# Tuning a nanobody against YmgB/AriR

Target, biofilm development protein YmgB/AriR (possibly a single domain of it): MGIPGQALQNTHETLSQIIGKGIMELHRQGVDIQLGNLLAYLTGEQEKESDEARRFFIDLAIGLLSI

Starting nanobody (VHH): DVQLVESGGGLVQPGGSLRLSCAASGFTFSVYQMGWFRQAPGKEREFIGSIYVGDGSTFYAVSEKGRFTISRDNSKNTLYLQMNSLRPEDTAVYYCAAITIDDDGKLSLYWGQGTLVTVSS

Predicted starting complex, target first:
Amino acid sequence: MGIPGQALQNTHETLSQIIGKGIMELHRQGVDIQLGNLLAYLTGEQEKESDEARRFFIDLAIGLLSI
Amino acid sequence: DVQLVESGGGLVQPGGSLRLSCAASGFTFSVYQMGWFRQAPGKEREFIGSIYVGDGSTFYAVSEKGRFTISRDNSKNTLYLQMNSLRPEDTAVYYCAAITIDDDGKLSLYWGQGTLVTVSS
Repeated sequence: MGIPGQALQNTHETLSQIIGKGIMELHRQGVDIQLGNLLAYLTGEQEKESDEARRFFIDLAIGLLSI
Repeated sequence: DVQLVESGGGLVQPGGSLRLSCAASGFTFSVYQMGWFRQAPGKEREFIGSIYVGDGSTFYAVSEKGRFTISRDNSKNTLYLQMNSLRPEDTAVYYCAAITIDDDGKLSLYWGQGTLVTVSS
């Protein structure tokens, strides 16, 4: 029993956008692109995000990067 | 219509275990991202953990330290939360959540009605 490709792709794209935006923002700020700095950035974004669906996806990104 | 129904909550003594279930309907269970949350009295709802829809790996909020296990059974459209070594601070209403994606690519987050877990001697 497989996962339909559209739903999996949409989830992957959303996570990639969140992570990619984080990396681009670290670069803009002149902060070294290291896992710890990215996780700290994403944690801050999760805490200030008002949209519950976006908060859930930020939690997902943090979790996946922390395995 | 998307429906999520949690069950399995109840009164349990400290150190005990409970298995919560979330029965899902109204969407293709295996294609949408699901997770567990809880809300203790007077506190904000907090994330517990999830199964990543892409590869089935599980992950948890750092504070849980291995006491909780998330699993799913696609044939029953059910997500599970196994809770071990329960403590009074685990007392909360436990919710499952699902994210769906509409044809325009917009995300929608759905919640169940919750199941109460009370950990008390």

The site is mostly helical. The nanobody covers target residues from Pro4 to Leu15 and a second stretch from Glu52 to Leu64, where Phe56, Phe57 and Leu60 form a hydrophobic patch. Numbering is sequential along each chain, not by an antibody scheme. All structures and binding effects here are computed, with no experimental measurements behind them. Each candidate is compared with its parent, the best design up to that point.

## CDR2 position 59 and CDR3

F59I with L107I comes out ahead in the prediction, and both edits are kept. In CDR2, Ile59 retains Phe59's contacts with target Gly63 and Leu64 but gives up Leu60. In CDR3, Ile107 meets target Ala53 and Phe57 just as leucine does. Isoleucine's branched shape may fit better at either site, but neither edit can be credited alone.

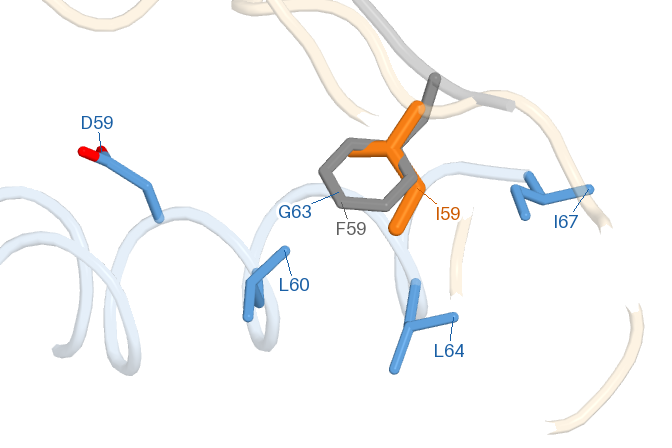
F59I near target Asp59, Leu60, Gly63 and Leu64, with the old side chain gray, the new one orange and target residues blue. Only one of the repeated predictions is pictured each time, with dashes for its possible hydrogen bonds; some don't hold up in repeat predictions, and the text doesn't count them.

I59T gives a large predicted loss. The parent's Ile59 rests against target Gly63 and Leu64, whereas this candidate cannot be placed reliably. Threonine is also branched, but its hydroxyl and smaller size probably suit this nonpolar surface poorly.

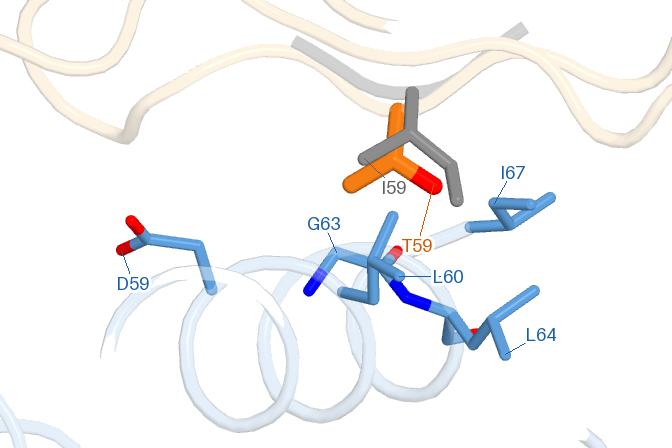
I59T laid onto the parent's pose, near target Leu60, Gly63 and Leu64.

I101H outperforms the parent in silico and is carried forward. In CDR3, Ile101 touches target Asn10, Thr14 and Phe57 and makes a backbone hydrogen bond to Asn10. His101 instead lies against target Ala7 and Asn10 and bonds backbone to backbone with Gly2. Elsewhere, binder Val31 gains target Leu8, while binder Ile99 loses target Ala53 and binder Asp102 loses its backbone bond to target Asn10. A polar ring may be the better neighbour for that asparagine.

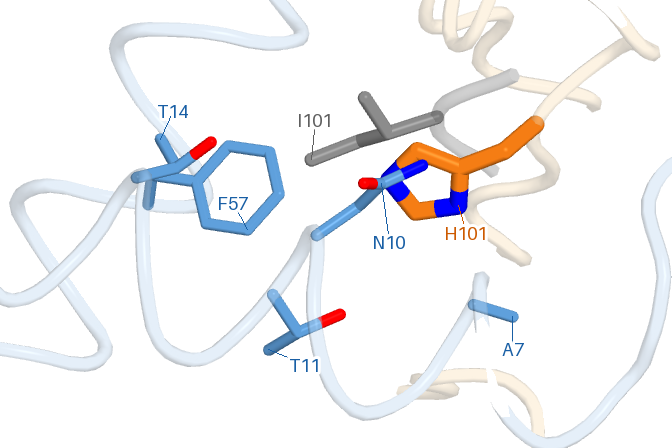
I101H with target Ala7, Asn10, Thr14 and Phe57.

H101T is about level by the score, so His101 stays. Thr101 keeps the backbone bond to target Gly2 but not the packing against Ala7 and Asn10. Binder Val31 loses target Leu8, while binder Val2, Phe27 and Tyr32 pick up target Met1, which may compensate. The histidine ring itself appears dispensable.

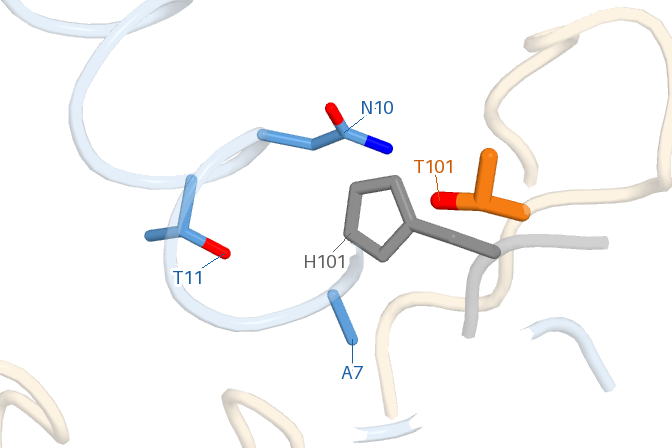
H101T beside target Ala7, Asn10 and Thr11.

I59T, now on the His101 parent, comes out behind in the prediction. Thr59 still reaches target Gly63 and Leu64. The binder gains contacts with target Met1 and Thr11, while its Val31 and His101 lose target Leu8 and Ala7 respectively. Losses on two different parents suggest that position 59 needs a nonpolar side chain.

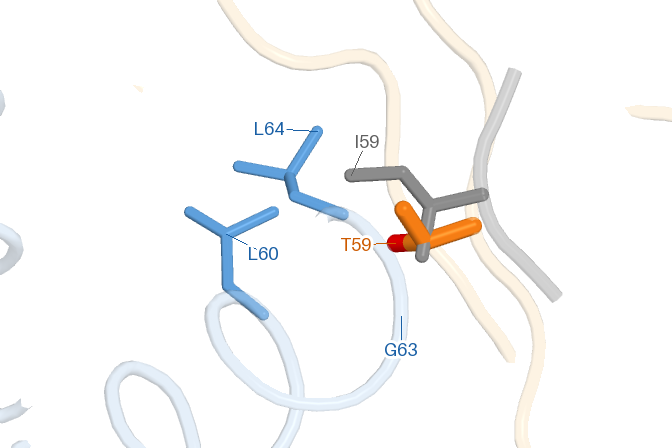
I59T with target Leu60, Gly63 and Leu64.

## CDR2 position 50 and CDR1

S50K is predicted to weaken binding sharply. The small CDR2 serine only grazes target Phe56 and Leu60, and the lysine candidate has no dependable pose. A long, charged side chain probably finds neither room nor a partner beside these hydrophobic residues.

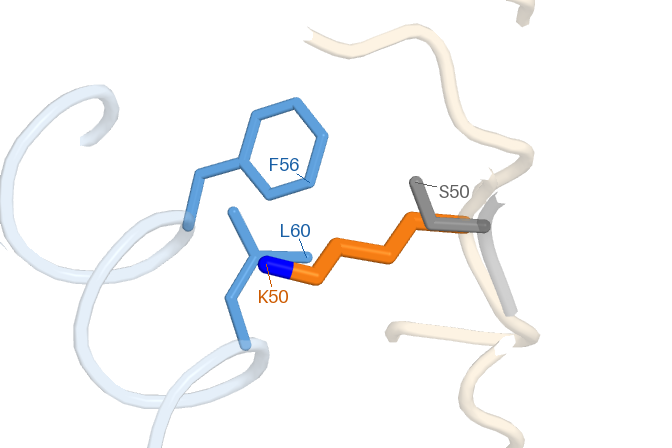
S50K laid onto the parent's pose, beside target Phe56 and Leu60.

Y32V, in CDR1, is far inferior by the score. Tyr32 lies against target Ala7 and hydrogen-bonds to the backbone of target Gly2, but with valine the binding mode is uncertain. Valine lacks tyrosine's reach and hydroxyl, so it likely replaces neither interaction.

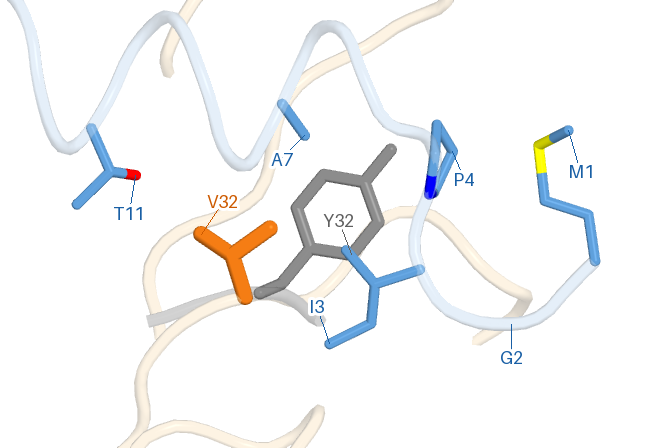
Y32V among target Met1, Gly2, Pro4 and Ala7.

T28R leaves the prediction essentially unchanged and is not kept. Arginine turns this CDR1 position's glancing touch on target Pro4 into real packing, but binder Tyr32 and His101 lose their hydrogen bonds to target Gly2. The effects may cancel.

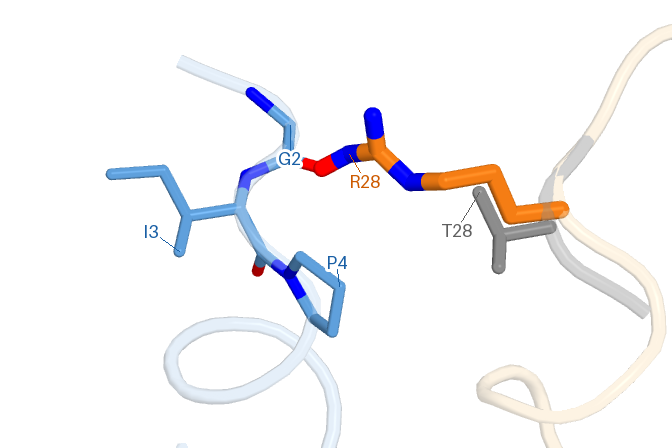
T28R next to target Gly2, Ile3 and Pro4.

## Tyr52 in CDR2, Leu109 and His101 in CDR3

Y52E together with L109A underperforms badly in silico. In the parent, Tyr52 covers target Leu15 and Leu64, and Leu109 covers target Glu52, Ala53 and Phe56. The candidate yields no trustworthy complex. Putting a charge beside leucines could be costly, as could trimming a packing side chain to a methyl, and this pair cannot separate them.

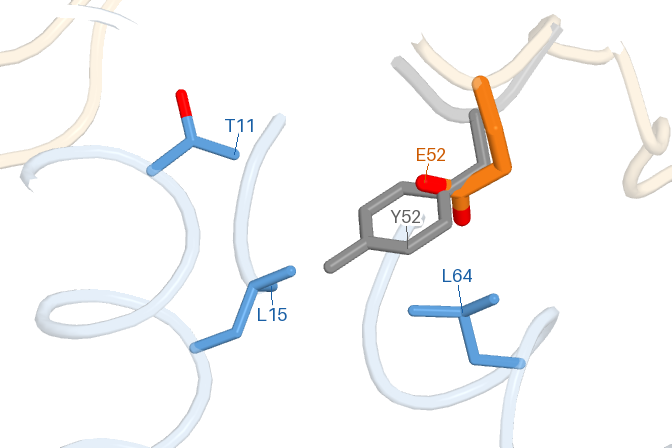
Y52E laid onto the parent's pose, with target Thr11, Leu15 and Leu64.

L109M roughly ties with the parent by the score, and leucine stays. Methionine reaches the same target residues, Glu52, Ala53 and Phe56, as one might expect from a flexible hydrophobic side chain of similar size.

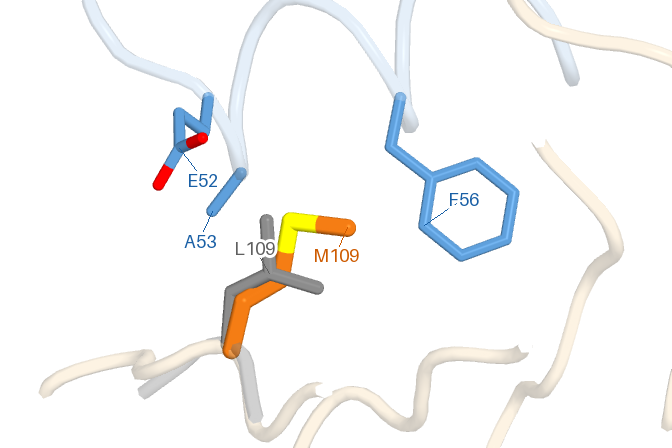
L109M against target Glu52, Ala53 and Phe56.

With H101L, the predicted loss is large. His101 contacts target Gly2, Ala7 and Asn10, whereas the leucine candidate cannot be docked with confidence. This fits a preference for polar histidine or threonine here, although the contacts do not explain why isoleucine supports a pose and leucine does not.

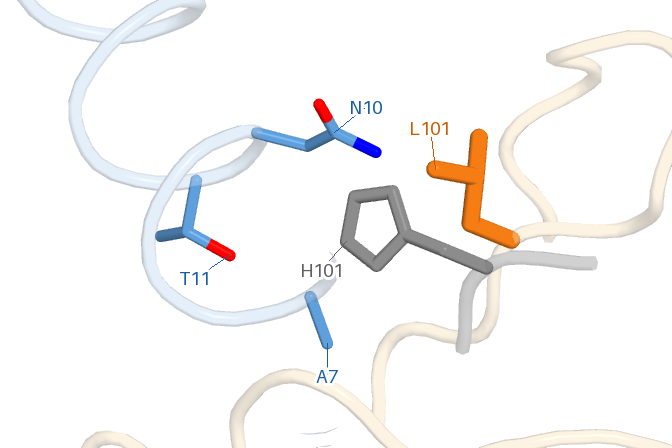
H101L near target Ala7, Asn10 and Thr11.

## Packing across the three CDRs

F27I falls far behind in the prediction. Neither side chain holds a steady target contact in this comparison, yet binder Val31 and Val53 both lose target Leu8, and binder Tyr32 loses its bond to target Gly2. The phenylalanine ring probably braces CDR1 from within, positioning the residues that do touch.

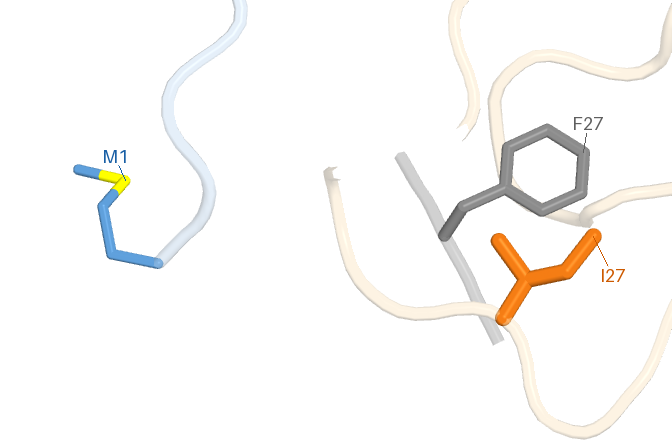
F27I with target Met1.

L109K is predicted to weaken binding greatly. Lysine merely brushes target Asp51, Glu52 and Ala53 and gives up leucine's contact with Phe56. Other binder residues gain contacts with target Ala53 and Phe56, but CDR1 loses contacts with target Gly2, Ala7 and Leu8. Despite the nearby acids, position 109 seems to need hydrophobic bulk more than positive charge.

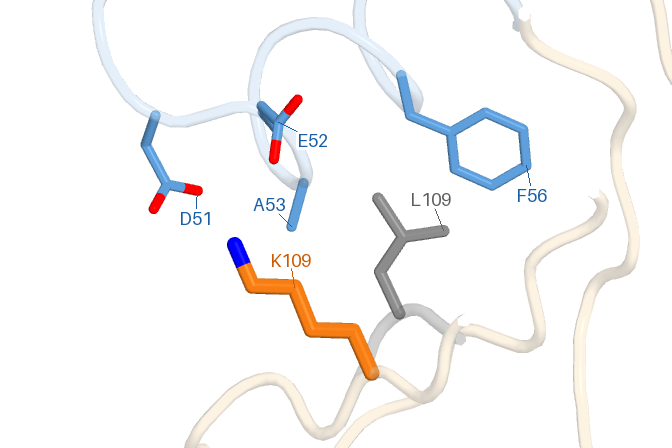
L109K beside target Asp51, Glu52, Ala53 and Phe56.

V53Q, in CDR2, is much inferior by the score. Valine sits against target Leu8 and Thr11, and no reliable pose emerges with glutamine. A longer, polar amide may be hard to accommodate in that spot.

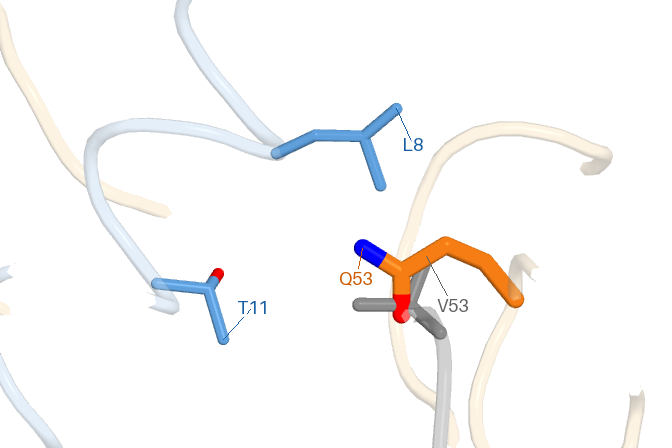
V53Q laid onto the parent's pose, near target Leu8 and Thr11.

Combining V31I and Q33L in CDR1 brings a large predicted loss. The parent's Val31 touches target Pro4 and Leu8, and its Gln33 touches target Leu60. Both edits add hydrophobicity beside nonpolar partners, yet the candidate's placement is uncertain. A shape mismatch is plausible, but cannot be pinned on either edit.

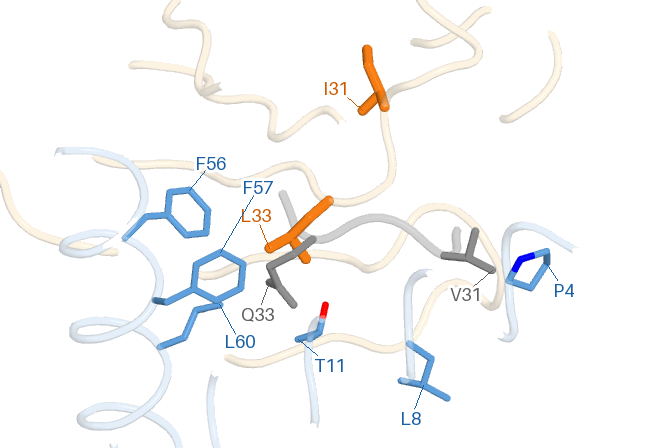
V31I and Q33L with target Pro4, Leu8, Phe56 and Leu60.

V31I paired with Y52E underperforms heavily in silico. The edits alter the residues facing target Pro4 and Leu8 and target Leu15 and Leu64, respectively, and no convincing pose results. Each now appears in two losing pairs, but never alone, so blame remains unresolved.

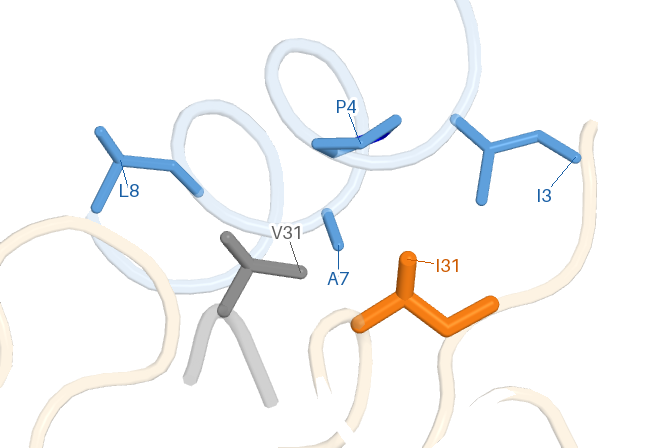
V31I near target Ile3, Pro4, Ala7 and Leu8.

T28M makes no real difference to the prediction, and threonine stays. Like arginine, methionine makes fuller contact with target Pro4. That may be offset by binder Val31 losing target Leu8 and binder His101 losing its backbone bond to target Gly2.

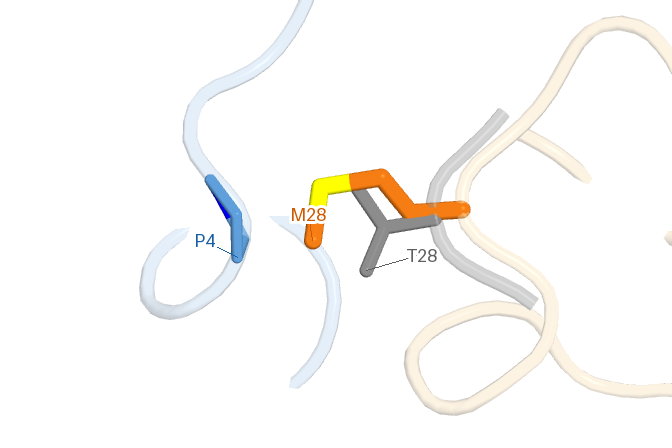
T28M beside target Pro4.

I99A, in CDR3, comes out far ahead in the prediction and is kept. Alanine still contacts target Phe56 and Phe57, as isoleucine does. Binder Val2 and Phe27 gain target Met1, and binder Val31 gains target Ala7, while binder His101 loses its contacts with target Gly2 and Ala7. Isoleucine may crowd the two aromatic rings, whereas a methyl could let the nanobody settle more comfortably.

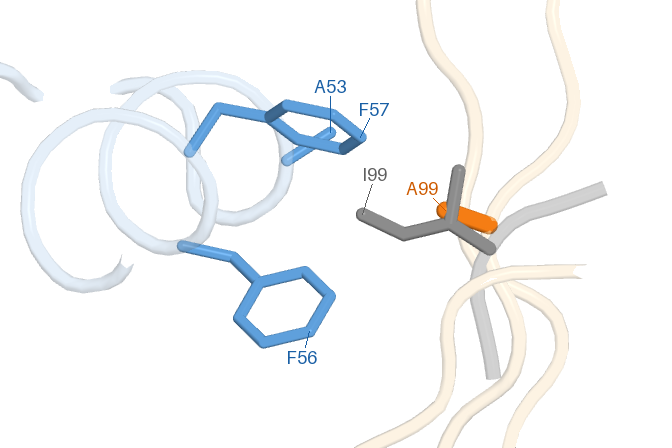
I99A with target Ala53, Phe56 and Phe57.

## The whole interface

The best design carries F59I, I99A, I101H and L107I, and is far superior to the start by the score, with a confidently modelled interface.

Its sequence: DVQLVESGGGLVQPGGSLRLSCAASGFTFSVYQMGWFRQAPGKEREFIGSIYVGDGSTIYAVSEKGRFTISRDNSKNTLYLQMNSLRPEDTAVYYCAAATHDDDGKISLYWGQGTLVTVSS

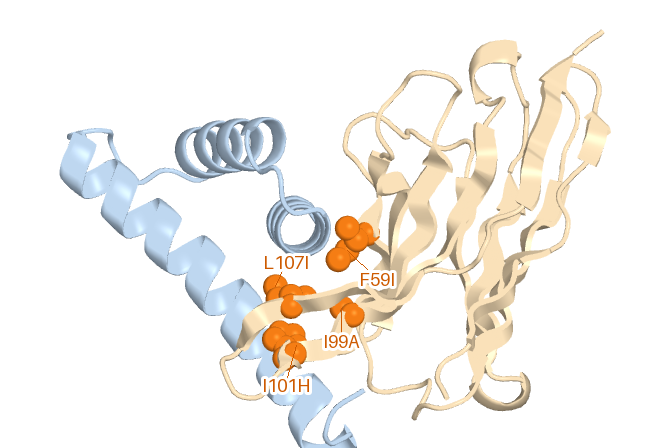
The final complex, target pale blue and binder pale orange, with side chains that differ from the start as orange spheres.

The predictions favor well-fitted hydrophobic coverage of the target's Glu52 to Leu64 stretch. That means a small alanine at binder position 99 against target Phe56 and Phe57, leucine or methionine at binder 109, and isoleucines at 59 and 107, which were introduced together. Framework Phe37, Phe47 and Trp111 extend this surface, and binder Arg45 forms a salt bridge with target Glu52.

Toward the target's N-terminal end, they favor keeping the binder's aromatic Phe27 and Tyr32 and compact Val53, with polar histidine or threonine at 101. In the final model, His101 hydrogen-bonds to target Thr14 and the backbone of Asn10. Binder Val31, Gln33 and Tyr52 look worth keeping, on evidence from paired edits only, while position 28 tolerates longer side chains.

The predictions disfavor lysine at binder 50 or 109, polar replacements at 53 or 59, leucine at 101 and the bulk of isoleucine at 99.